# Replacements in a minibinder against guanine nucleotide exchange factor for Rab-3A-like

The target was guanine nucleotide exchange factor for Rab-3A-like, from Clupeocephala.

Target sequence: LLLLDSVLFAEFLSWKEAPSLDRSSAFISRVYREDIGPCLSFTCSELSQSVQCAVENNSLTIEPVAMSSLHTVKALECGGPNKCALSGMSRPCRHRIKLGDKENYYYISPSSRARITAVCNFFTYI

Starting binder: SKEEEEELTELIYMLMRLKLRAYRMIKVYKQRGENKKYNKTAKKIKKDAKNVLKKLRKDGFKVTEEQLELIDDYMEEIEFILDKPEEFLEKQNQ

Predicted complex (target, then binder):
Amino acid sequence: LLLLDSVLFAEFLSWKEAPSLDRSSAFISRVYREDIGPCLSFTCSELSQSVQCAVENNSLTIEPVAMSSLHTVKALECGGPNKCALSGMSRPCRHRIKLGDKENYYYISPSSRARITAVCNFFTYI
Amino acid sequence: SKEEEEELTELIYMLMRLKLRAYRMIKVYKQRGENKKYNKTAKKIKKDAKNVLKKLRKDGFKVTEEQLELIDDYMEEIEFILDKPEEFLEKQNQ
């Protein structure tokens, strides 16, 4: 991370005049390349891209999984109560995400949830 | 002044970006533990965060109470994630 670089400050000021998530701005392009993209880079690359799009469009939802439904995995559910859809790792997954208008649910691990939440909070703040 | 407010805002955003980098280190930790690469990168992230904090203190910015709380929370979280990743992950399961 380059701190107090005059070029970085100019990129920030230019972006601040008309804030948006559009990657045409140098400031946002750099933040995506260096921070947001790597934070949302999960093992399943296609799902990772879909998650990034849903976060950008404010259409991602995260919900806990009811204990009564932990024993049934339906055709529209990916991953499972013990397998993270994003990382492919065998982990307890007590949350699932839904991406925009799609009906599929994806079980996610606590670490994947934490990373997604951190990016969502970043977008809410800026 | 306007310039001071803009510089303060950029420094806060730099801390937020360093927080995202700390969260990314969860992936590194889960894959390979606290190996030499993890320790080196974690030290750099913490050093960069401390340098931002030093600039915030030295430049005499007029920091609101809300901004001060945010800065303190970010610093505490960055250090918690990087220094105690298993403890952090256990709290995420709750």

All structures and binding outcomes here came from computation, and none was measured.

## Step 1: Thr9Ile

Thr9Ile, in the binder's first helix, had a strongly negative predicted effect relative to the starting design, which remained the parent. Threonine had rested against target Phe12, and isoleucine kept that contact while also reaching Lys16. These contacts did not explain the loss.

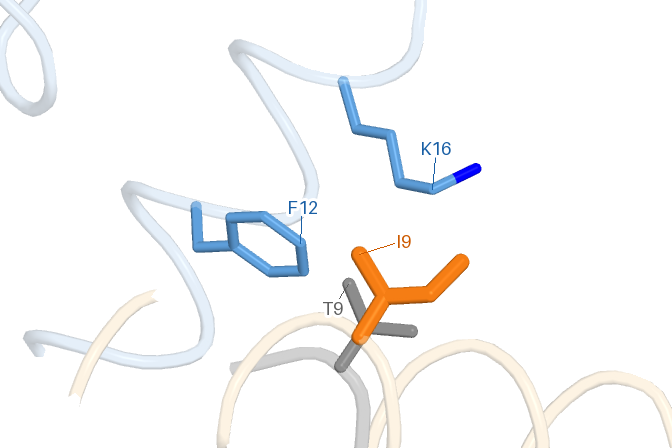
Thr9Ile, with the old side chain in gray, the new one in orange, and target Phe12 and Lys16 in blue. Dashes in these pictures mark polar contacts in a single prediction; a bond that most other predictions lack is treated as absent in the text.

## Step 2: Tyr13Ile

One turn along, Tyr13Ile left predicted binding about the same and was not kept. Both side chains touched target Phe12, Tyr125 and Ile126, with isoleucine trading Trp15 for Phe27 and Phe122. This largely aromatic patch apparently did not need an aromatic partner.

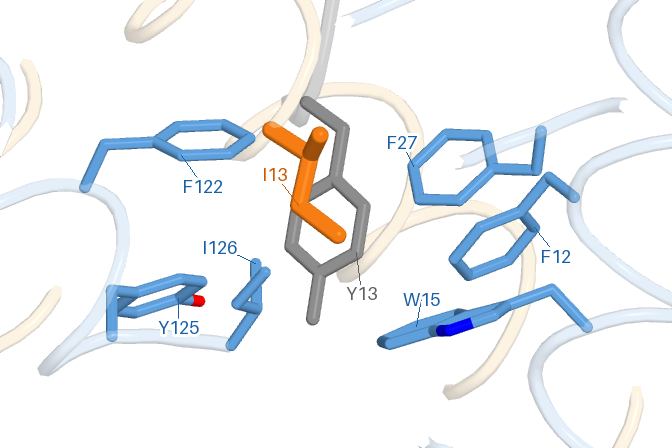
Tyr13Ile among target Phe12, Trp15, Phe27, Phe122, Tyr125 and Ile126.

## Step 3: Tyr13Arg

With Tyr13Arg, the design was expected to be a much weaker binder. The variant could not be placed reliably, so its contacts were unknown. Putting a charge into the hydrophobic patch that tyrosine had occupied was a plausible cause.

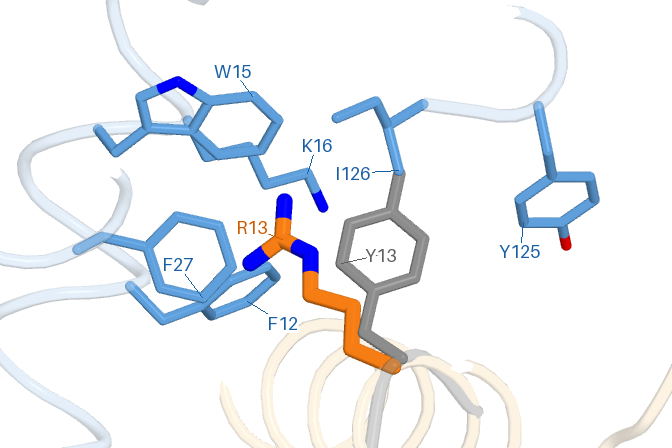
Tyr13Arg laid onto the parent's pose, near target Phe12, Trp15, Tyr125 and Ile126.

## Step 4: Glu6Met

The predicted effect of Glu6Met, early in helix 1, was negative. Glutamate had touched target Leu13, and methionine added Phe12 and Lys16. The broader packing brought no benefit and offered no clear reason for the decline.

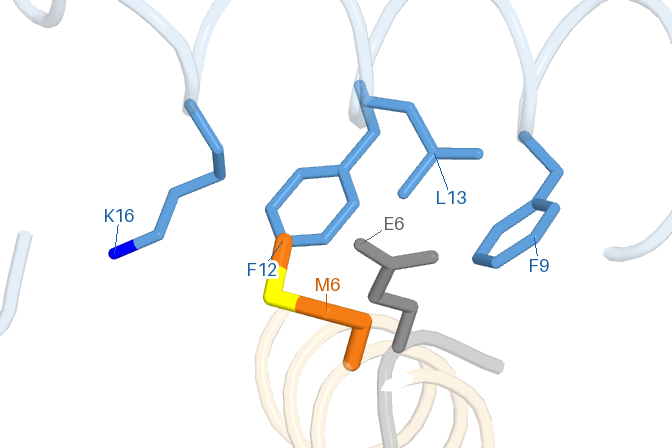
Glu6Met beside target Phe9, Phe12, Leu13 and Lys16.

## Step 5: Glu6Asp+Glu7Lys+Thr9Ile+Tyr13Ile

Glu6Asp+Glu7Lys+Thr9Ile+Tyr13Ile was expected to be a stronger binder and became the parent. Binder Asp6 kept the contact with target Leu13, added Phe9 and formed a salt bridge with Lys16. Binder Lys7 lay against target Phe9, which glutamate had only grazed, while the binder's Ile9 and Ile13 both met target Phe12. Elsewhere, binder Lys55 gained a salt bridge to target Asp5.

The new charge pairs may have helped, but no single replacement could be credited. Thr9Ile had been very unfavorable alone, so its effect seemed to depend on its neighbors.

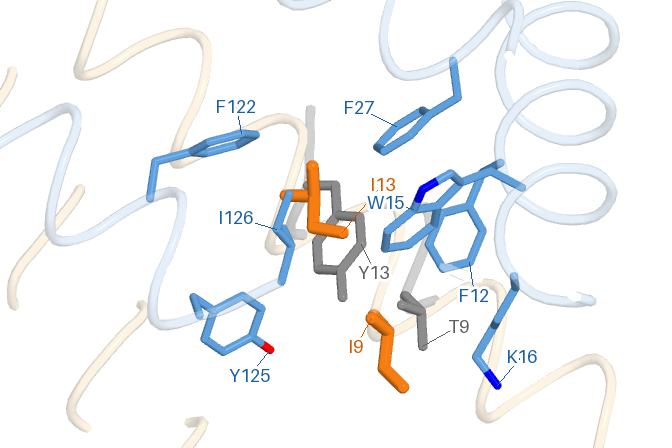
Tyr13Ile and Thr9Ile with target Phe12, Lys16, Phe27, Phe122 and Tyr125.

## Step 6: Gln94Val

Gln94Val, at the binder's C-terminus, was predicted to be roughly neutral and was left out. Glutamine had only brushed target His95 and Arg113, and valine made no lasting contact, suggesting that this position contributed little.

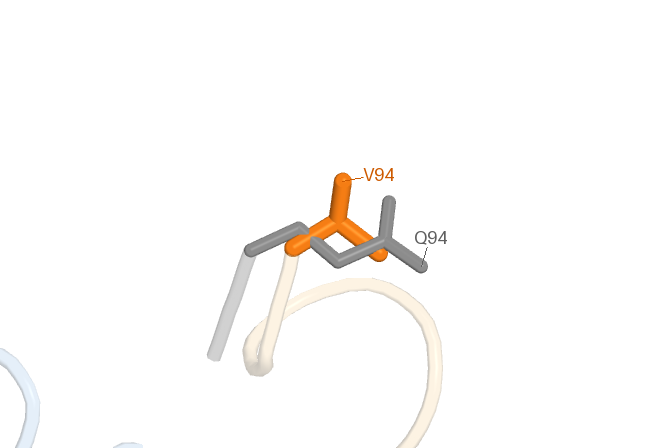
Gln94Val, with no target residue near enough to be drawn.

## Step 7: Arg21Tyr

Arg21Tyr, in helix 1, had a large negative predicted effect. Arginine had formed salt bridges with target Glu34 and Asp35, whereas tyrosine leaned on target Leu1. Leaving that acidic pair without a polar partner at this position probably contributed.

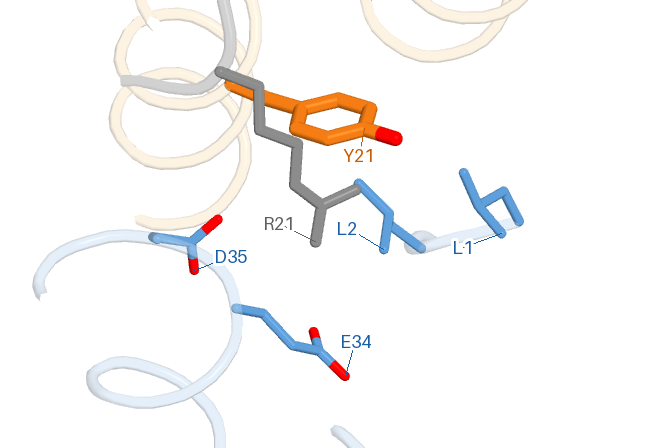
Arg21Tyr near target Leu1, Leu2, Glu34 and Asp35.

## Step 8: Glu10Phe

For Glu10Phe, also in helix 1, the predicted effect was positive, and the variant became the parent. Glutamate had been lying against target Phe9 and Phe12, a poor setting for a carboxylate. Phenylalanine touched both rings and Leu8 as well, likely giving this greasy surface a better match. Farther away, binder Gln92 and Asn93 gained hydrogen bonds to target Arg113 and Arg94, although some packing was lost elsewhere.

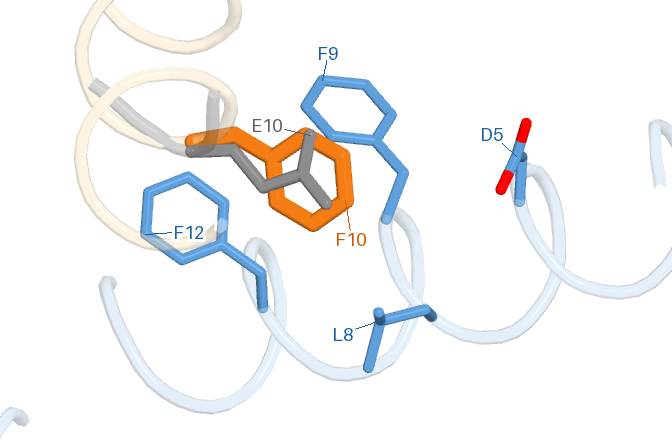
Glu10Phe with target Asp5, Leu8, Phe9 and Phe12.

## Step 9: Ile13Leu+Lys30Ala+Phe88Leu+Gln92Glu

A much weaker binder was expected from Ile13Leu+Lys30Ala+Phe88Leu+Gln92Glu. Leucine at binder position 13 touched the same residues as isoleucine, and position 88, in helix 4, had no stable contact either way. Binder Ala30 lost lysine's hydrogen bond to target Ser111, though it also removed a like charge near Arg91. Binder Glu92 lost the packing against target Pro110 and Ala114 and the hydrogen bond to Arg113. Those losses were plausible causes, but their shares could not be separated.

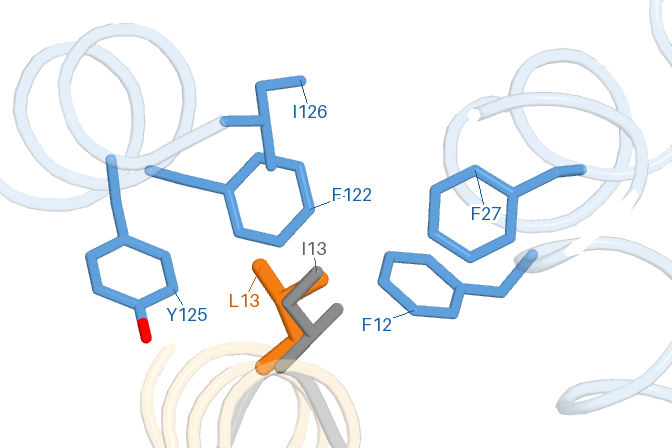
Ile13Leu among target Phe12, Phe27, Phe122, Tyr125 and Ile126.

## Step 10: Asp6Tyr+Lys7Ile+Leu70Met+Leu89Asn

Together, Asp6Tyr+Lys7Ile+Leu70Met+Leu89Asn had a strongly negative predicted effect. Binder Tyr6 still lay against target Leu13 and Lys16 but could not form aspartate's salt bridge. The other replacements, in helices 1, 3 and 4, preserved contact with target Phe9, Tyr125 and, faintly, Ser111, respectively. The missing bridge was the clearest suspect, although it was not tested alone.

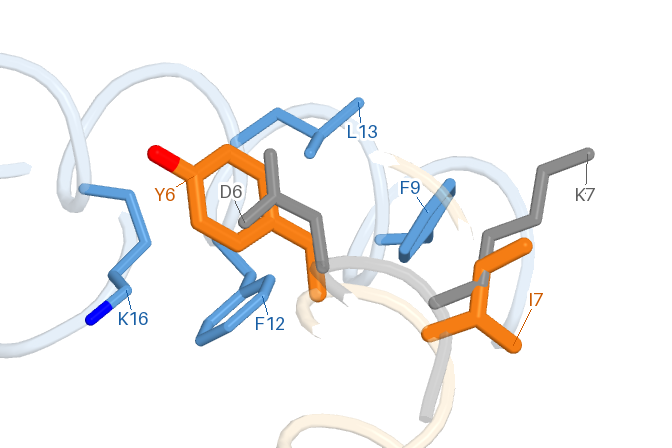
Asp6Tyr and Lys7Ile beside target Phe9, Phe12, Leu13 and Lys16.

## Step 11: Phe10Tyr+Leu20Met+Tyr23Arg+Lys27Leu

Predicted binding hardly moved with Phe10Tyr+Leu20Met+Tyr23Arg+Lys27Leu, all in helix 1, so the parent stayed. Binder Tyr10 kept phenylalanine's contacts, Met20 additionally reached target Ile36 and Cys39, and binder Arg23 hydrogen-bonded to target Thr117 and the Ala114 backbone. Binder Leu27 gave up lysine's hydrogen bond to the backbone of target Ser41. Gains and losses may have cancelled, or each may have been small.

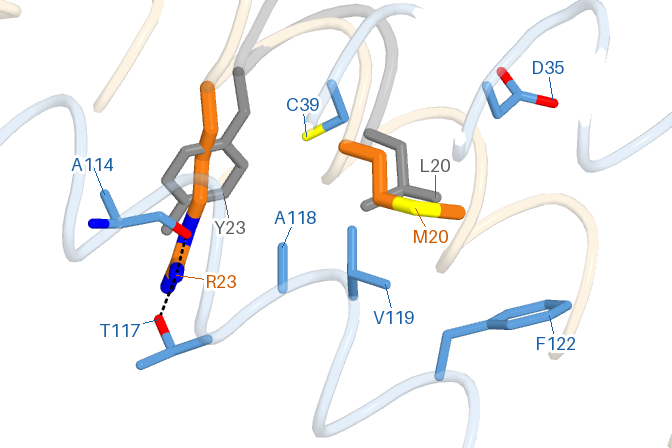
Leu20Met and Tyr23Arg with target Asp35, Cys39, Ala114, Thr117 and Ala118.

## Step 12: Phe10Lys

The Phe10Lys variant was expected to be a far weaker binder. Lysine retained target Phe9 and found a salt bridge with Asp5, but let go of Leu8 and Phe12. As with the original glutamate, a charged side chain seemed a poor substitute for a ring covering this patch.

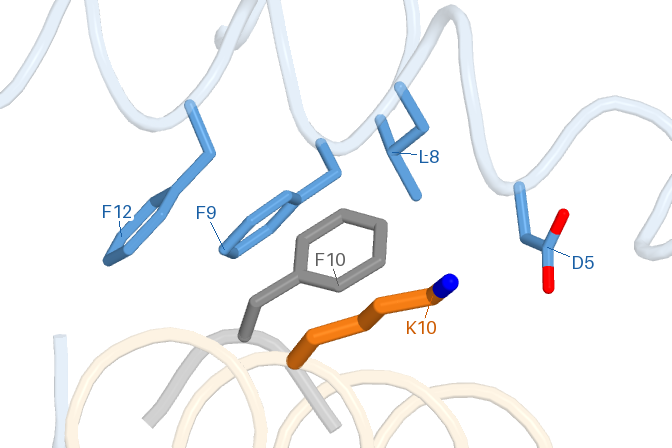
Phe10Lys near target Asp5, Leu8, Phe9 and Phe12.

## Step 13: Lys27Glu

Lys27Glu, a charge reversal late in helix 1, had a negative predicted effect. Lysine had sat near the like charge of target Arg115, and glutamate turned that into a salt bridge. However, the hydrogen bond to the backbone of target Ser41 disappeared, as did one from binder Gln92 to target Arg113. A carboxylate cannot donate to a backbone carbonyl, and the lost bonds may have outweighed the improved charge match.

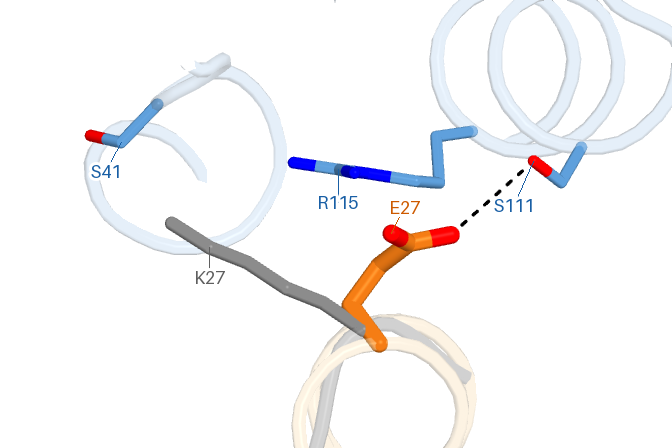
Lys27Glu with target Ser41, Ser111 and Arg115.

## Step 14: Leu20Thr

The predicted effect of Leu20Thr was sharply negative. From the middle of helix 1, leucine had spanned target Asp35, Ala118, Val119 and Phe122, while threonine touched only Asp35 and Cys39. The shorter, more polar side chain probably left the hydrophobic part of this site unfilled.

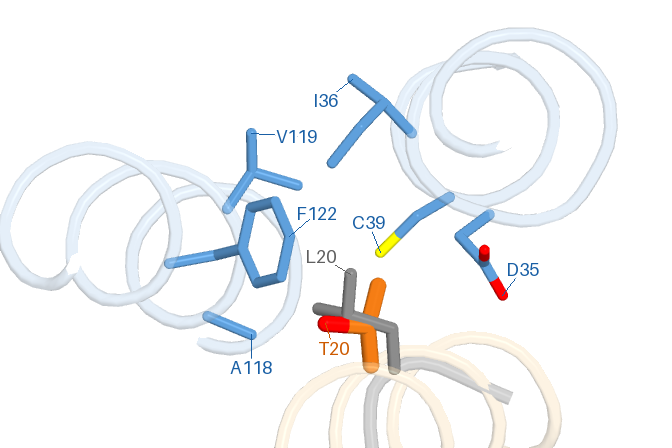
Leu20Thr among target Asp35, Cys39, Ala118, Val119 and Phe122.

## Step 15: Asp6Asn+Phe10Trp+Ile13Leu+Lys27Leu

Asp6Asn+Phe10Trp+Ile13Leu+Lys27Leu was expected to give a weaker binder. Binder Asn6 reduced the salt bridge with target Lys16 to a hydrogen bond, and binder Leu27 lost the bond to target Ser41. Tryptophan extended position 10's reach to target Phe27, while binder position 13 kept its partners. The polar losses or the bulkier ring could have been responsible.

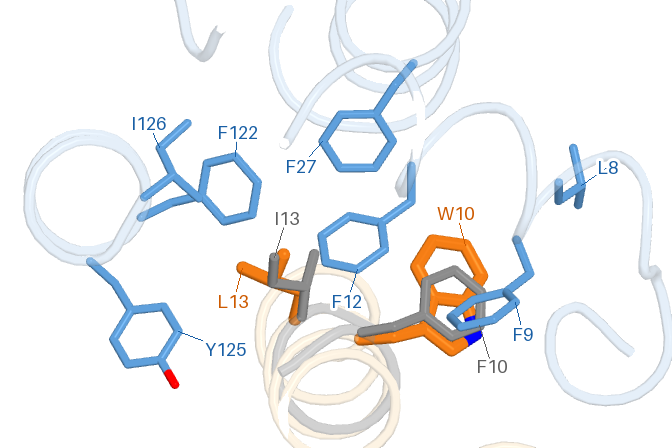
Ile13Leu and Phe10Trp with target Leu8, Phe9, Phe12, Phe27 and Tyr125.

## Step 16: Tyr23Leu

Tyr23Leu had a positive predicted effect and was carried into the parent. Tyrosine had touched target Ala114, Arg115 and Ala118, and leucine kept only the first two. Nearby, binder Leu20, Phe88 and Leu89 gained contacts with target Cys39, Ala114 and Pro110, respectively, while a few others were lost. The smaller side chain may have let helices 1 and 4 settle more comfortably against the target.

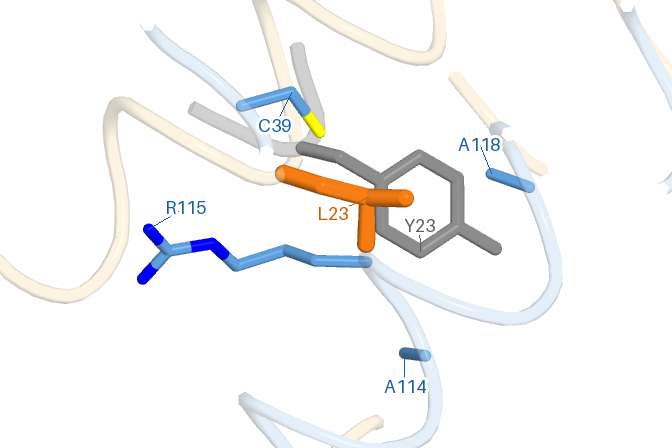
Tyr23Leu beside target Cys39, Ala114, Arg115 and Ala118.

## Step 17: Asp6Glu+Phe10Glu+Arg24Leu+Asp48Asn

With Asp6Glu+Phe10Glu+Arg24Leu+Asp48Asn, a much weaker binder was expected. The first two replacements restored the starting glutamates, losing the salt bridge to target Lys16 and the packing against Leu8. Binder position 24 still touched target Pro38, and position 48, in helix 2, still skimmed target Leu1. Step 8 made Phe10Glu a likely contributor, without clearing the others.

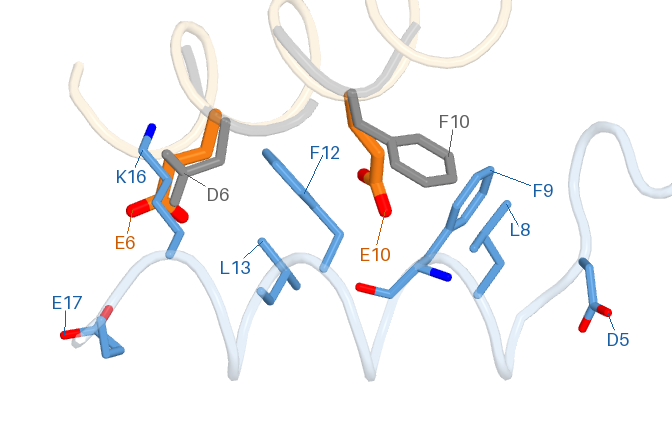
Asp6Glu and Phe10Glu near target Leu8, Phe9, Phe12, Leu13 and Lys16.

## Step 18: Arg21His

Arg21His made no appreciable difference to predicted binding and was not adopted. Histidine gave up arginine's salt bridges to target Glu34 and Asp35 and its contact with Leu1, but hydrogen-bonded to Asp35. Set beside Arg21Tyr, this suggested that a polar link to the acidic patch mattered more than a full positive charge.

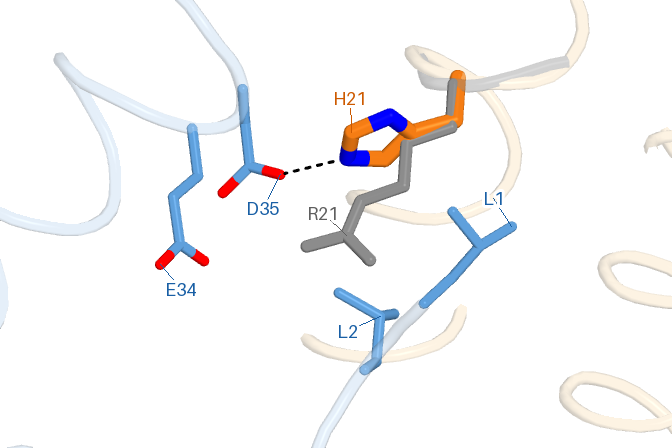
Arg21His with target Leu1, Leu2, Glu34 and Asp35.

## The final design and what the predictions favor

The best design came from step 16 and carried Glu6Asp+Glu7Lys+Thr9Ile+Glu10Phe+Tyr13Ile+Tyr23Leu. It was expected to be a much stronger binder than the start, and its interface was modelled with confidence.

Final binder: SKEEEDKLIFLIIMLMRLKLRALRMIKVYKQRGENKKYNKTAKKIKKDAKNVLKKLRKDGFKVTEEQLELIDDYMEEIEFILDKPEEFLEKQNQ

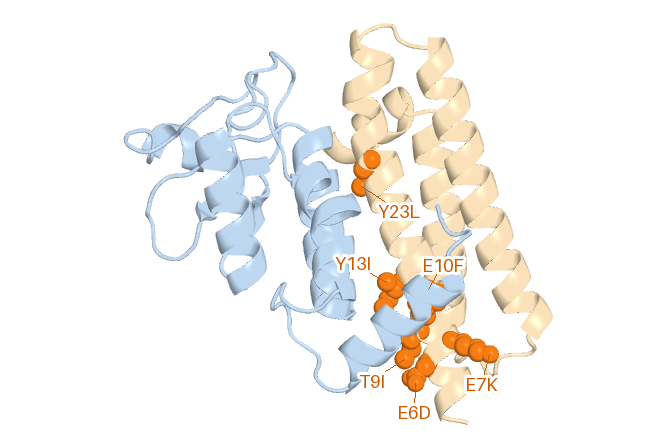
The final complex, with the target in pale blue, the binder in pale orange and side chains that differ from the start as orange spheres.

Helix 1 carried most of the interface, with helix 4 adding contacts around target Pro110 to Ala114. The predictions favored a hydrophobic stripe on the binder: phenylalanine at 10 against target Leu8, Phe9 and Phe12, isoleucine or tyrosine at 13 against target Phe12 and Tyr125, a leucine-sized side chain at 20 against target Ala118 and Val119, and leucine over tyrosine at 23.

Around that stripe, they favored specific polar partners: arginine or histidine at 21 for target Asp35, and lysine over glutamate at 27. Aspartate at 6, paired with target Lys16, also looked useful, though only combined replacements supported it.

The predictions argued against charges at binder positions 10 and 13, a small polar residue at 20, tyrosine at 21, and Thr9Ile on its own. They also argued against trading existing packing or hydrogen bonds for a new salt bridge, as happened at positions 10 and 27.